Biochemist: Which surface of BatD, from Psychroserpens, does this 78-residue minibinder cover?

The target is: MKNLTHIWLLTTCLTCGIGFAQEQKELKKNAKSESVAKDLRDDIHLIAEASINQVPVKGELNIEYRLYISQNIGISGWELLEEPSYTGFNFETIKLENLKVENVTFKGKSYRMVVLKRDVLKAIKSGDYSVQPSQLLITAEIADASNKKDGSNFSMKQVTTTIVSNALKVNVKS

The starting binder is: SKEEFEKFEKFFNKFKFLARIKFPERLSEEVNDYIFNLELADYESIEEMIEEMKKLIELLEKEGLNVEELKKKLKKVL

This is the structural model for those sequences.
Amino acid sequence: MKNLTHIWLLTTCLTCGIGFAQEQKELKKNAKSESVAKDLRDDIHLIAEASINQVPVKGELNIEYRLYISQNIGISGWELLEEPSYTGFNFETIKLENLKVENVTFKGKSYRMVVLKRDVLKAIKSGDYSVQPSQLLITAEIADASNKKDGSNFSMKQVTTTIVSNALKVNVKS
Amino acid sequence: SKEEFEKFEKFFNKFKFLARIKFPERLSEEVNDYIFNLELADYESIEEMIEEMKKLIELLEKEGLNVEELKKKLKKVL
């Protein structure tokens, strides 16, 4: 059962290396300094992981899309905006009937982690291939500190935003 | 009625969120998994939502968390 430990290590490395590279920039909105909620890019991450980075022609690998959500944020919906393009591969998406949440620690912060999608790829032709970043439209529920006096002991607001994953590189050997 | 369902659905969403923020970093994987699936489910009746809120309270109690505020909020809509 070494694979689970490997997946954790790979996830940690990918998150550390990719968390700042290709996030979309919000030009317009500044988060208020007194808000309990942080910029969602710091609290929600989408990580694409390959089971292996090199396969022979006709070899197989898995690609998983993992969503990390801070413990204090709710989720009311998501949608993957485009199907991944797997140039160089045939693929099949494995249907995930029940999404399973794990509690994980990343960079000293607690997250809930869930695998949203798993694809099995079969290599067609030798070469070096890239899987482009995926985009996730997500609606998050966050505490609304600016509305403390609305007659309840708490208030909540919904924020819809786009989260961008890392790219992947896969080599197919002859 | 449709109006009654929509009003209750808004309460249900706030109830789920309160459960999450009340216990920062104290929710087990089992509870987090349950809440995550509640956050994404579609419901057809108020009775279904009430049953899910009762189950959530039971899970939180089983884990030793203080659910008295949640119980009070649920009683107000029963």
């Amino acid at each position: 059962m070494k694979n689970l430990t490997h997946i954790w290590l790979l996830t940690t490395c990918l998150t550390c290396g990719i968390g700042f590279a290709q996030e979309q920039k919000e030009l317009k909105k500044n988060a208020k300094s007194e808000s309990v909620a942080k910029d969602l890019r710091d609290d929600i991450h989408l990580i694409a992981e390959a089971s292996i980075n090199q396969v022979p022609v006709k070899g197989e690998l898995n690609i998983e899309y993992r969503l990390y959500i801070s413990q204090n944020i709710g989720i009311s919906g998501w949608e993957l905006l485009e199907e991944p393009s797997y140039t160089g591969f045939n693929f099949e998406t494995i249907k995930l009937e029940n999404l399973k949440v794990e509690n994980v620690t990343f960079k000293g912060k607690s997250y809930r982690m869930v695998v949203l999608k798993r694809d099995v790829l079969k290599a067609i032709k030798s070469g070096d291939y890239s899987v482009q970043p995926s985009q996730l439209l997500i609606t998050a529920e966050i505490a609304d500190a600016s509305n403390k006096k609305d007659g309840s002991n708490f208030s909540m607001k919904q924020v819809t935003t786009t989260i961008v994953s890392n790219a992947l590189k896969v080599n197919v050997k002859s | 009625s449709k109006e009654e369902f929509e009003k209750f659905e808004k309460f249900f969403n706030k109830f789920k969120f309160l459960a999450r923020i009340k216990f920062p970093e104290r929710l087990s994987e089992e509870v987090n998994d349950y809440i995550f699936n509640l956050e994404l489910a579609d419901y057809e009746s108020i009775e279904e939502m009430i049953e899910e809120m009762k189950k959530l309270i039971e899970l939180l109690e089983k884990e030793g968390l203080n659910v008295e505020e949640l119980k009070k909020k649920l009683k107000k809509v029963l």

Structural biologist: Its first two helices lie across strands and neighbouring loops. Helix 1 covers the target's Phe154 and Met156 and reaches Gln71, while helix 2 covers Trp78, Val101 and Asn103. Every structure and binding outcome here is computed, not measured.

Biochemist: What does R20T do in the binder's helix 1?

Structural biologist: Predicted binding is much weaker. Arg20 hydrogen-bonds to the target's Gln71 backbone and rests against Gln71, Asn72, Ile73 and Arg112. Threonine probably cannot reach as far, though the mutant has no reliable placement to inspect.

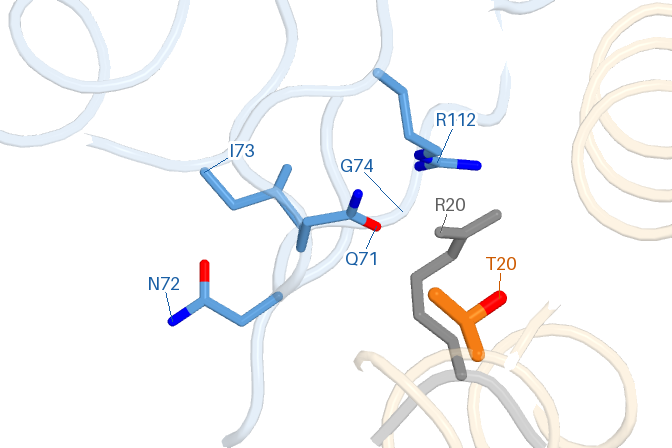
R20T, with the old side chain gray, the new one orange, and target residues including Gln71, Ile73 and Arg112 blue. Dashes in these pictures mark polar contacts in a single prediction; the description keeps to bonds found in a majority of the models.

Biochemist: And R20K/N32H?

Structural biologist: The pair is predicted to diminish binding sharply, leaving the binder's position uncertain. Lysine keeps the charge but lacks arginine's branched hydrogen-bonding group, while histidine replaces a helix 2 asparagine bonded to the target's Gln71 and Asn103. Either could be responsible.

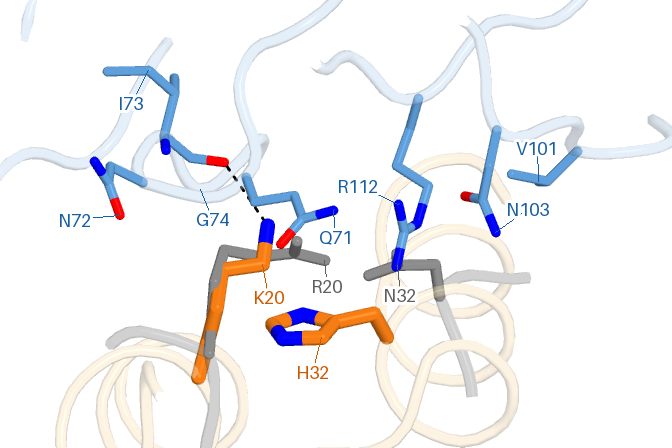
R20K/N32H with target residues Gln71, Asn103 and Arg112.

Biochemist: What about R20D?

Structural biologist: Again predicted binding is far weaker, with no dependable pose. A negative charge might seem suited to the target's nearby Arg112, but aspartate cannot donate arginine's hydrogen bond to the backbone.

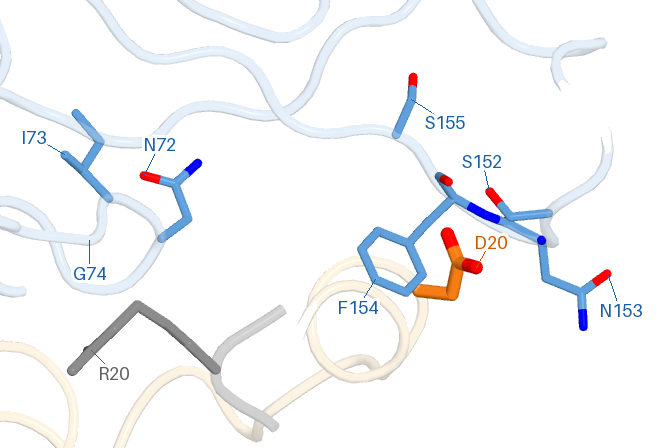
R20D laid onto the earlier pose, with target residues Asn72, Ile73 and Phe154.

Biochemist: How does F17H fare?

Structural biologist: It is predicted to diminish binding greatly. In helix 1, Phe17 lies against the target's Glu141, Ile142, Ala143, Phe154 and Met156. Histidine may be too polar for this largely greasy patch, although the mutant cannot be placed with confidence.

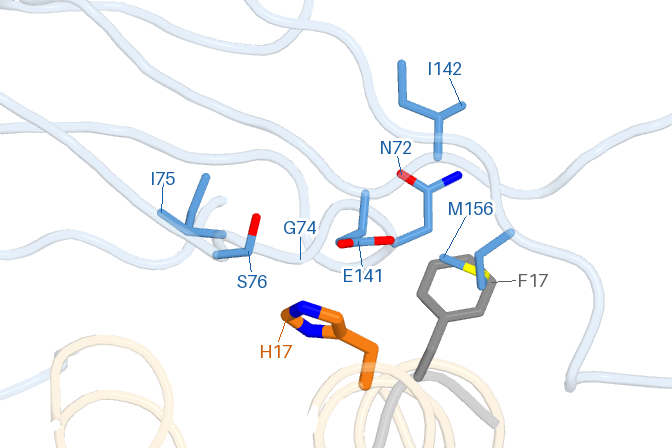
F17H with target residues Glu141, Ile142 and Met156.

Biochemist: And F36M, in helix 2?

Structural biologist: Predicted binding is stronger, and this becomes the running best. Phe36 touches the target's Trp78, Leu99, Val101 and Val114; methionine keeps both valines and exchanges the others for Ile69 and Arg112. The binder's Asn37 and Leu40 gain hydrogen bonds to the target's Leu99 and Trp78, respectively, though its Arg20 loses some packing. A flexible hydrophobic chain may let the helix settle better.

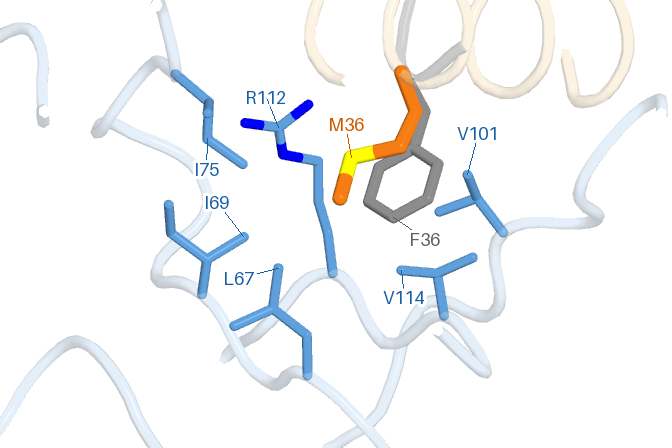
F36M, with the old binder laid onto the new pose, beside target residues Ile69, Val101 and Val114.

Biochemist: What happens on adding N37E/E39R?

Structural biologist: Predicted binding weakens. Asn37 and Glu39 hydrogen-bond to the target backbone at Leu99 and Ile75, and Glu39 forms a salt bridge with the target's Arg112. The mutant sits differently, with Glu37 lacking a steady partner and Arg39 grazing the target's Val101. Charge repulsion may contribute, but the two effects cannot be separated.

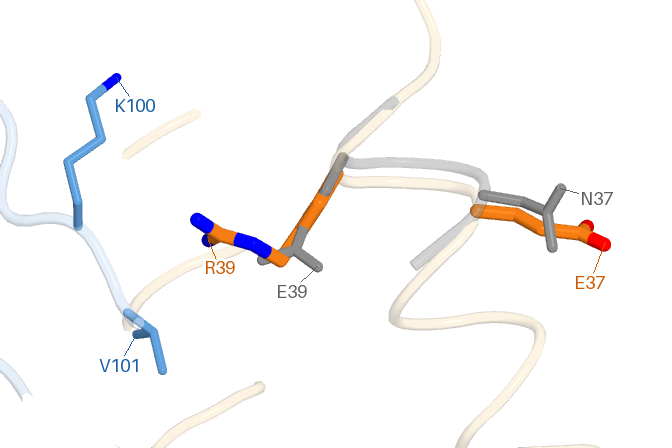
N37E/E39R, with the old binder laid onto the new pose, beside target residues Lys100 and Val101.

Biochemist: What about N32Q?

Structural biologist: It is predicted to boost binding and is carried forward. With Met36 present, Asn32 only brushes the target's Val101 and Asn103. Glutamine hydrogen-bonds to Asn103, plausibly because its extra methylene spans the gap.

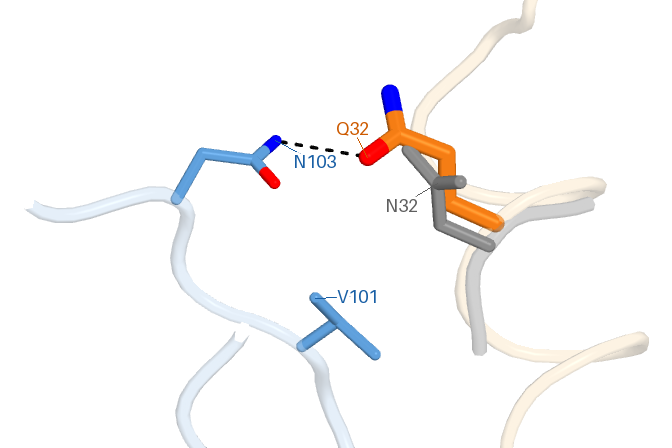
N32Q with target residues Val101 and Asn103.

Biochemist: And F17N?

Structural biologist: Predicted binding is weaker. Asparagine hydrogen-bonds to the target's Glu141 and still touches Met156, but gives up Ala143 and Phe154. The binder's Lys14 and Arg20 also lose packing. A polar bond apparently cannot replace the ring's hydrophobic surface.

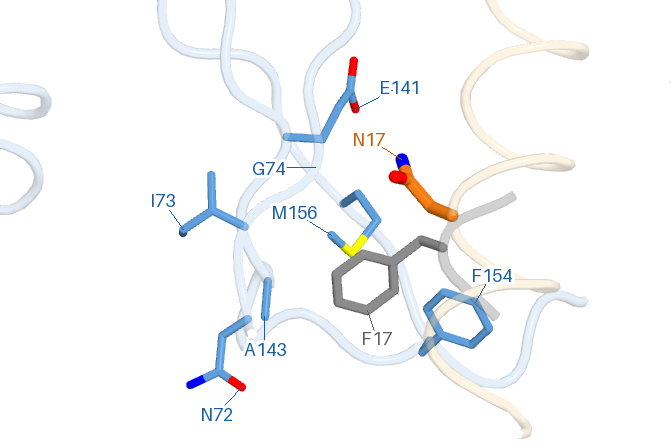
F17N with target residues Glu141, Ala143, Phe154 and Met156.

Biochemist: What does E44Y do?

Structural biologist: Predicted binding is about the same, so the running best stands. Neither side chain at this loop position has a lasting target contact. Elsewhere, the target's Ile75 gains contact with the binder's Met36 and loses its hydrogen bond to Glu39.

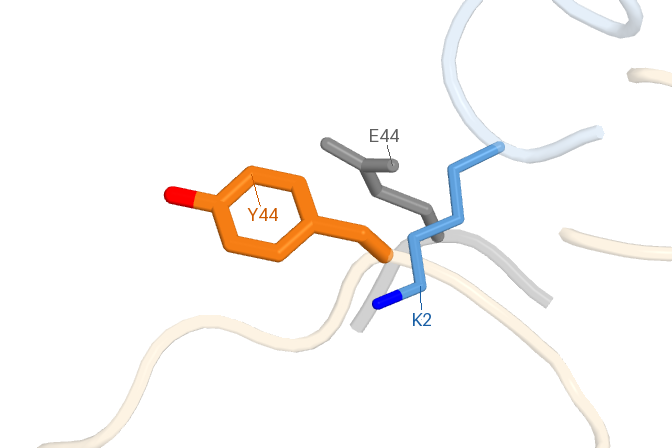
E44Y with target residue Lys2.

Biochemist: How about L40I/Y43K?

Structural biologist: Together they are predicted to diminish binding severely. Leu40, in helix 2, leans on the target's Trp78 and hydrogen-bonds to it through its own backbone, while the loop residue Tyr43 skims the target's Lys2. The pose changes, and neither replacement holds a contact. Isoleucine's branching near the backbone may fit poorly, but Y43K could also matter.

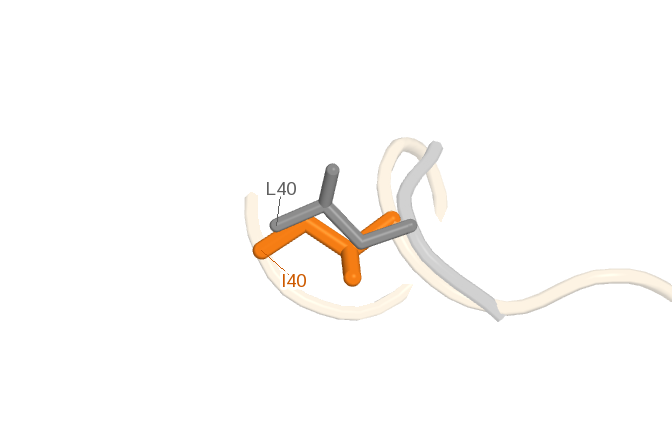
L40I, with the old binder laid onto the new pose and no target residue close enough to draw.

Biochemist: And E6F/R20Y?

Structural biologist: Predicted binding is far weaker. Position 6, in helix 1, has no stable contact either way. In the running best, Arg20 hydrogen-bonds to the target backbone at Gln71 and Ile73; tyrosine bonds to Gln71 but not Ile73. That loss may outweigh new packing by the binder's Phe17 and Ile21, though E6F cannot be excluded.

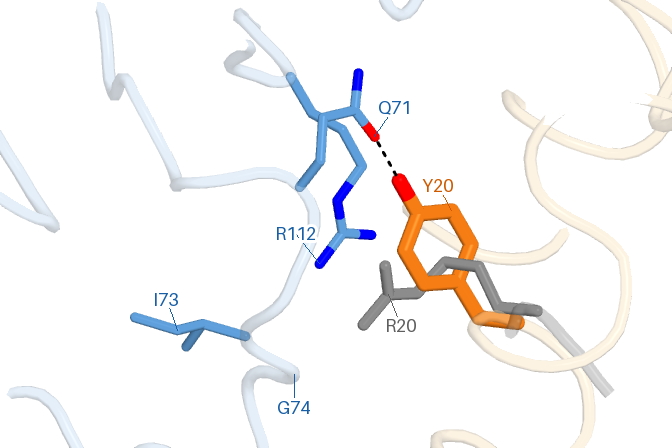
R20Y with target residues Gln71, Ile73 and Arg112.

Biochemist: What about R20M alone?

Structural biologist: This too is predicted to diminish binding greatly, and no trustworthy pose emerges. Methionine is long but cannot donate hydrogen bonds to the target's Gln71 and Ile73, suggesting that length alone is insufficient.

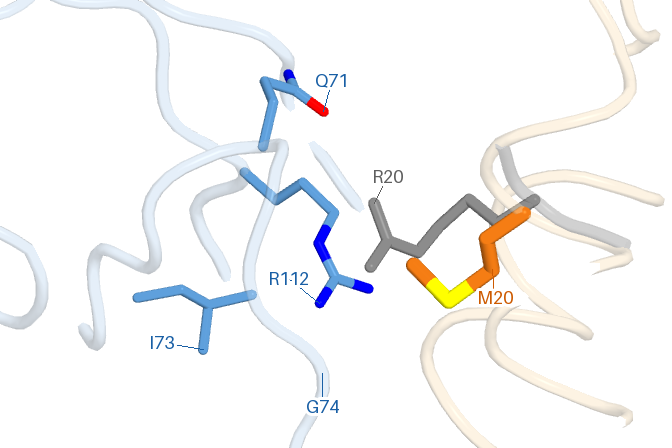
R20M laid onto the earlier pose, with target residues Gln71, Ile73 and Arg112.

Biochemist: And D42S?

Structural biologist: Predicted binding is essentially unchanged, and the mutation is not kept. This loop aspartate lightly touches the target's Lys2 and Ile7, whereas serine rests against His6. The binder shifts, and its Glu39 loses the hydrogen bond to the target's Ile75.

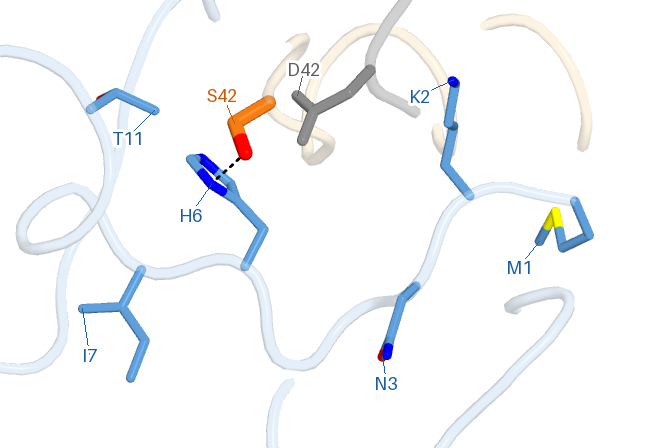
D42S with target residues Lys2, His6 and Ile7.

Biochemist: How does I21V/P24R fare?

Structural biologist: Predicted binding is stronger, making this the running best. Ile21, in helix 1, has a glancing contact with the target's Gln71 that valine lacks. In the following loop, Pro24 has no steady partner, while arginine just reaches the target's Gln71 and Asn72. The binder shifts, bringing Phe17 against the target's Ile73. These small changes neither clearly explain the gain nor single out one mutation.

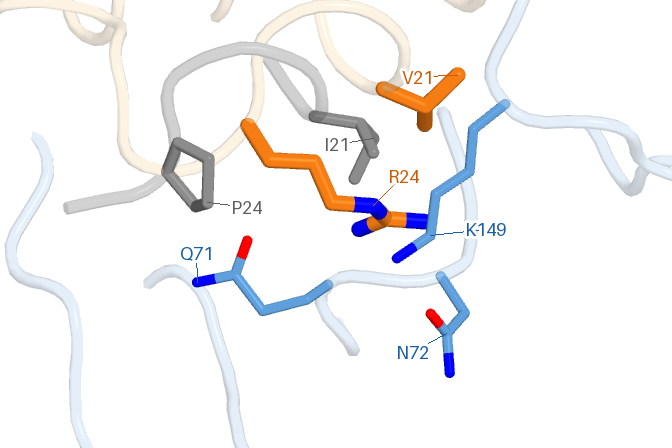
I21V/P24R with target residues Gln71, Asn72 and Lys149.

Biochemist: What does R20V do on that background?

Structural biologist: It is predicted to diminish binding. Valine still touches the target's Arg112 but loses the backbone bonds to Gln71 and Ile73. As the pose shifts, the binder's Asn13 and Lys14 lose hydrogen bonds to the target's Glu141 and Phe154. New contacts, including a bond from Arg24 to the target's Asn72, apparently do not compensate.

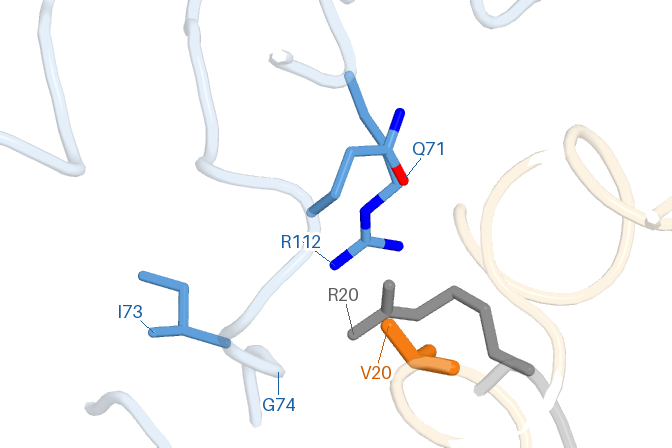
R20V with target residues Gln71, Ile73 and Arg112.

Biochemist: And R20V/E52K?

Structural biologist: Predicted binding is again weaker than for the running best. Position 52, in helix 3, has no steady target contact with either charge. The same hydrogen bonds disappear as with R20V alone, so valine is the likely cause.

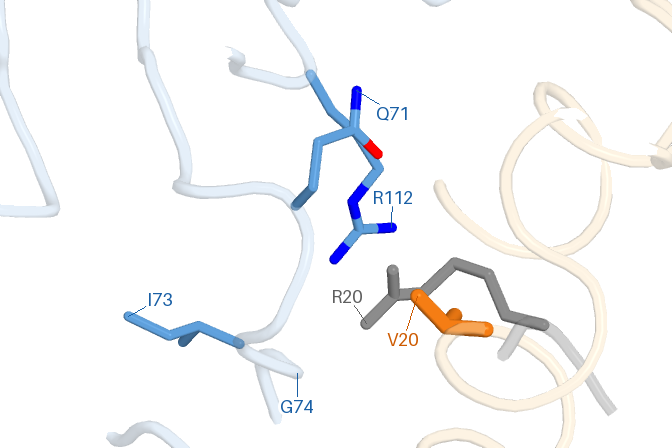
R20V in the double mutant, with target residues Gln71, Ile73 and Arg112.

Biochemist: Which design is best overall?

Structural biologist: The one carrying I21V/P24R/N32Q/F36M, with a confidently modelled interface and much stronger predicted binding than the start.

Its sequence is: SKEEFEKFEKFFNKFKFLARVKFRERLSEEVQDYIMNLELADYESIEEMIEEMKKLIELLEKEGLNVEELKKKLKKVL

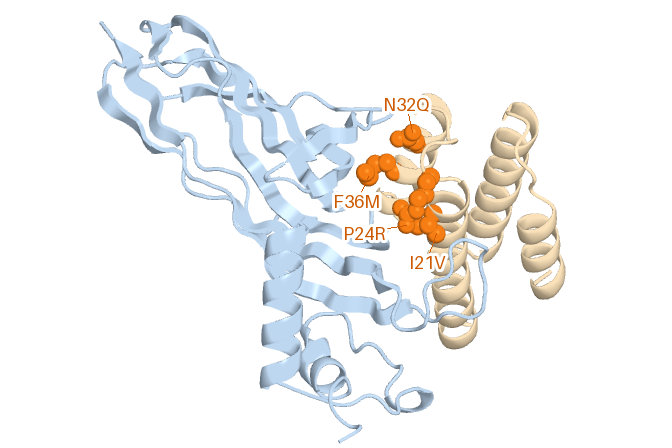
The whole final complex, with the target pale blue, the binder pale orange and the side chains of I21V/P24R/N32Q/F36M as orange spheres.

Biochemist: So what does this target want from a binder?

Structural biologist: On helix 1, the predictions favor a hydrophobic ring at 17, against the target's Ala143, Phe154 and Met156, and arginine at 20, reaching the target backbone at Gln71 and Ile73. Val21 and Arg24 are favored as a pair, for unclear reasons.

On helix 2, they favor glutamine at 32 for the target's Asn103 and flexible methionine at 36 for its Ile69, Val101 and Val114. They also support keeping the binder's Asn37, Glu39 and Leu40, though that evidence comes from double mutants.

They argue against polar replacements at 17 and against giving up Arg20, even though it sits beside a like charge. The loop mutations at 42 and 44 make little predicted difference.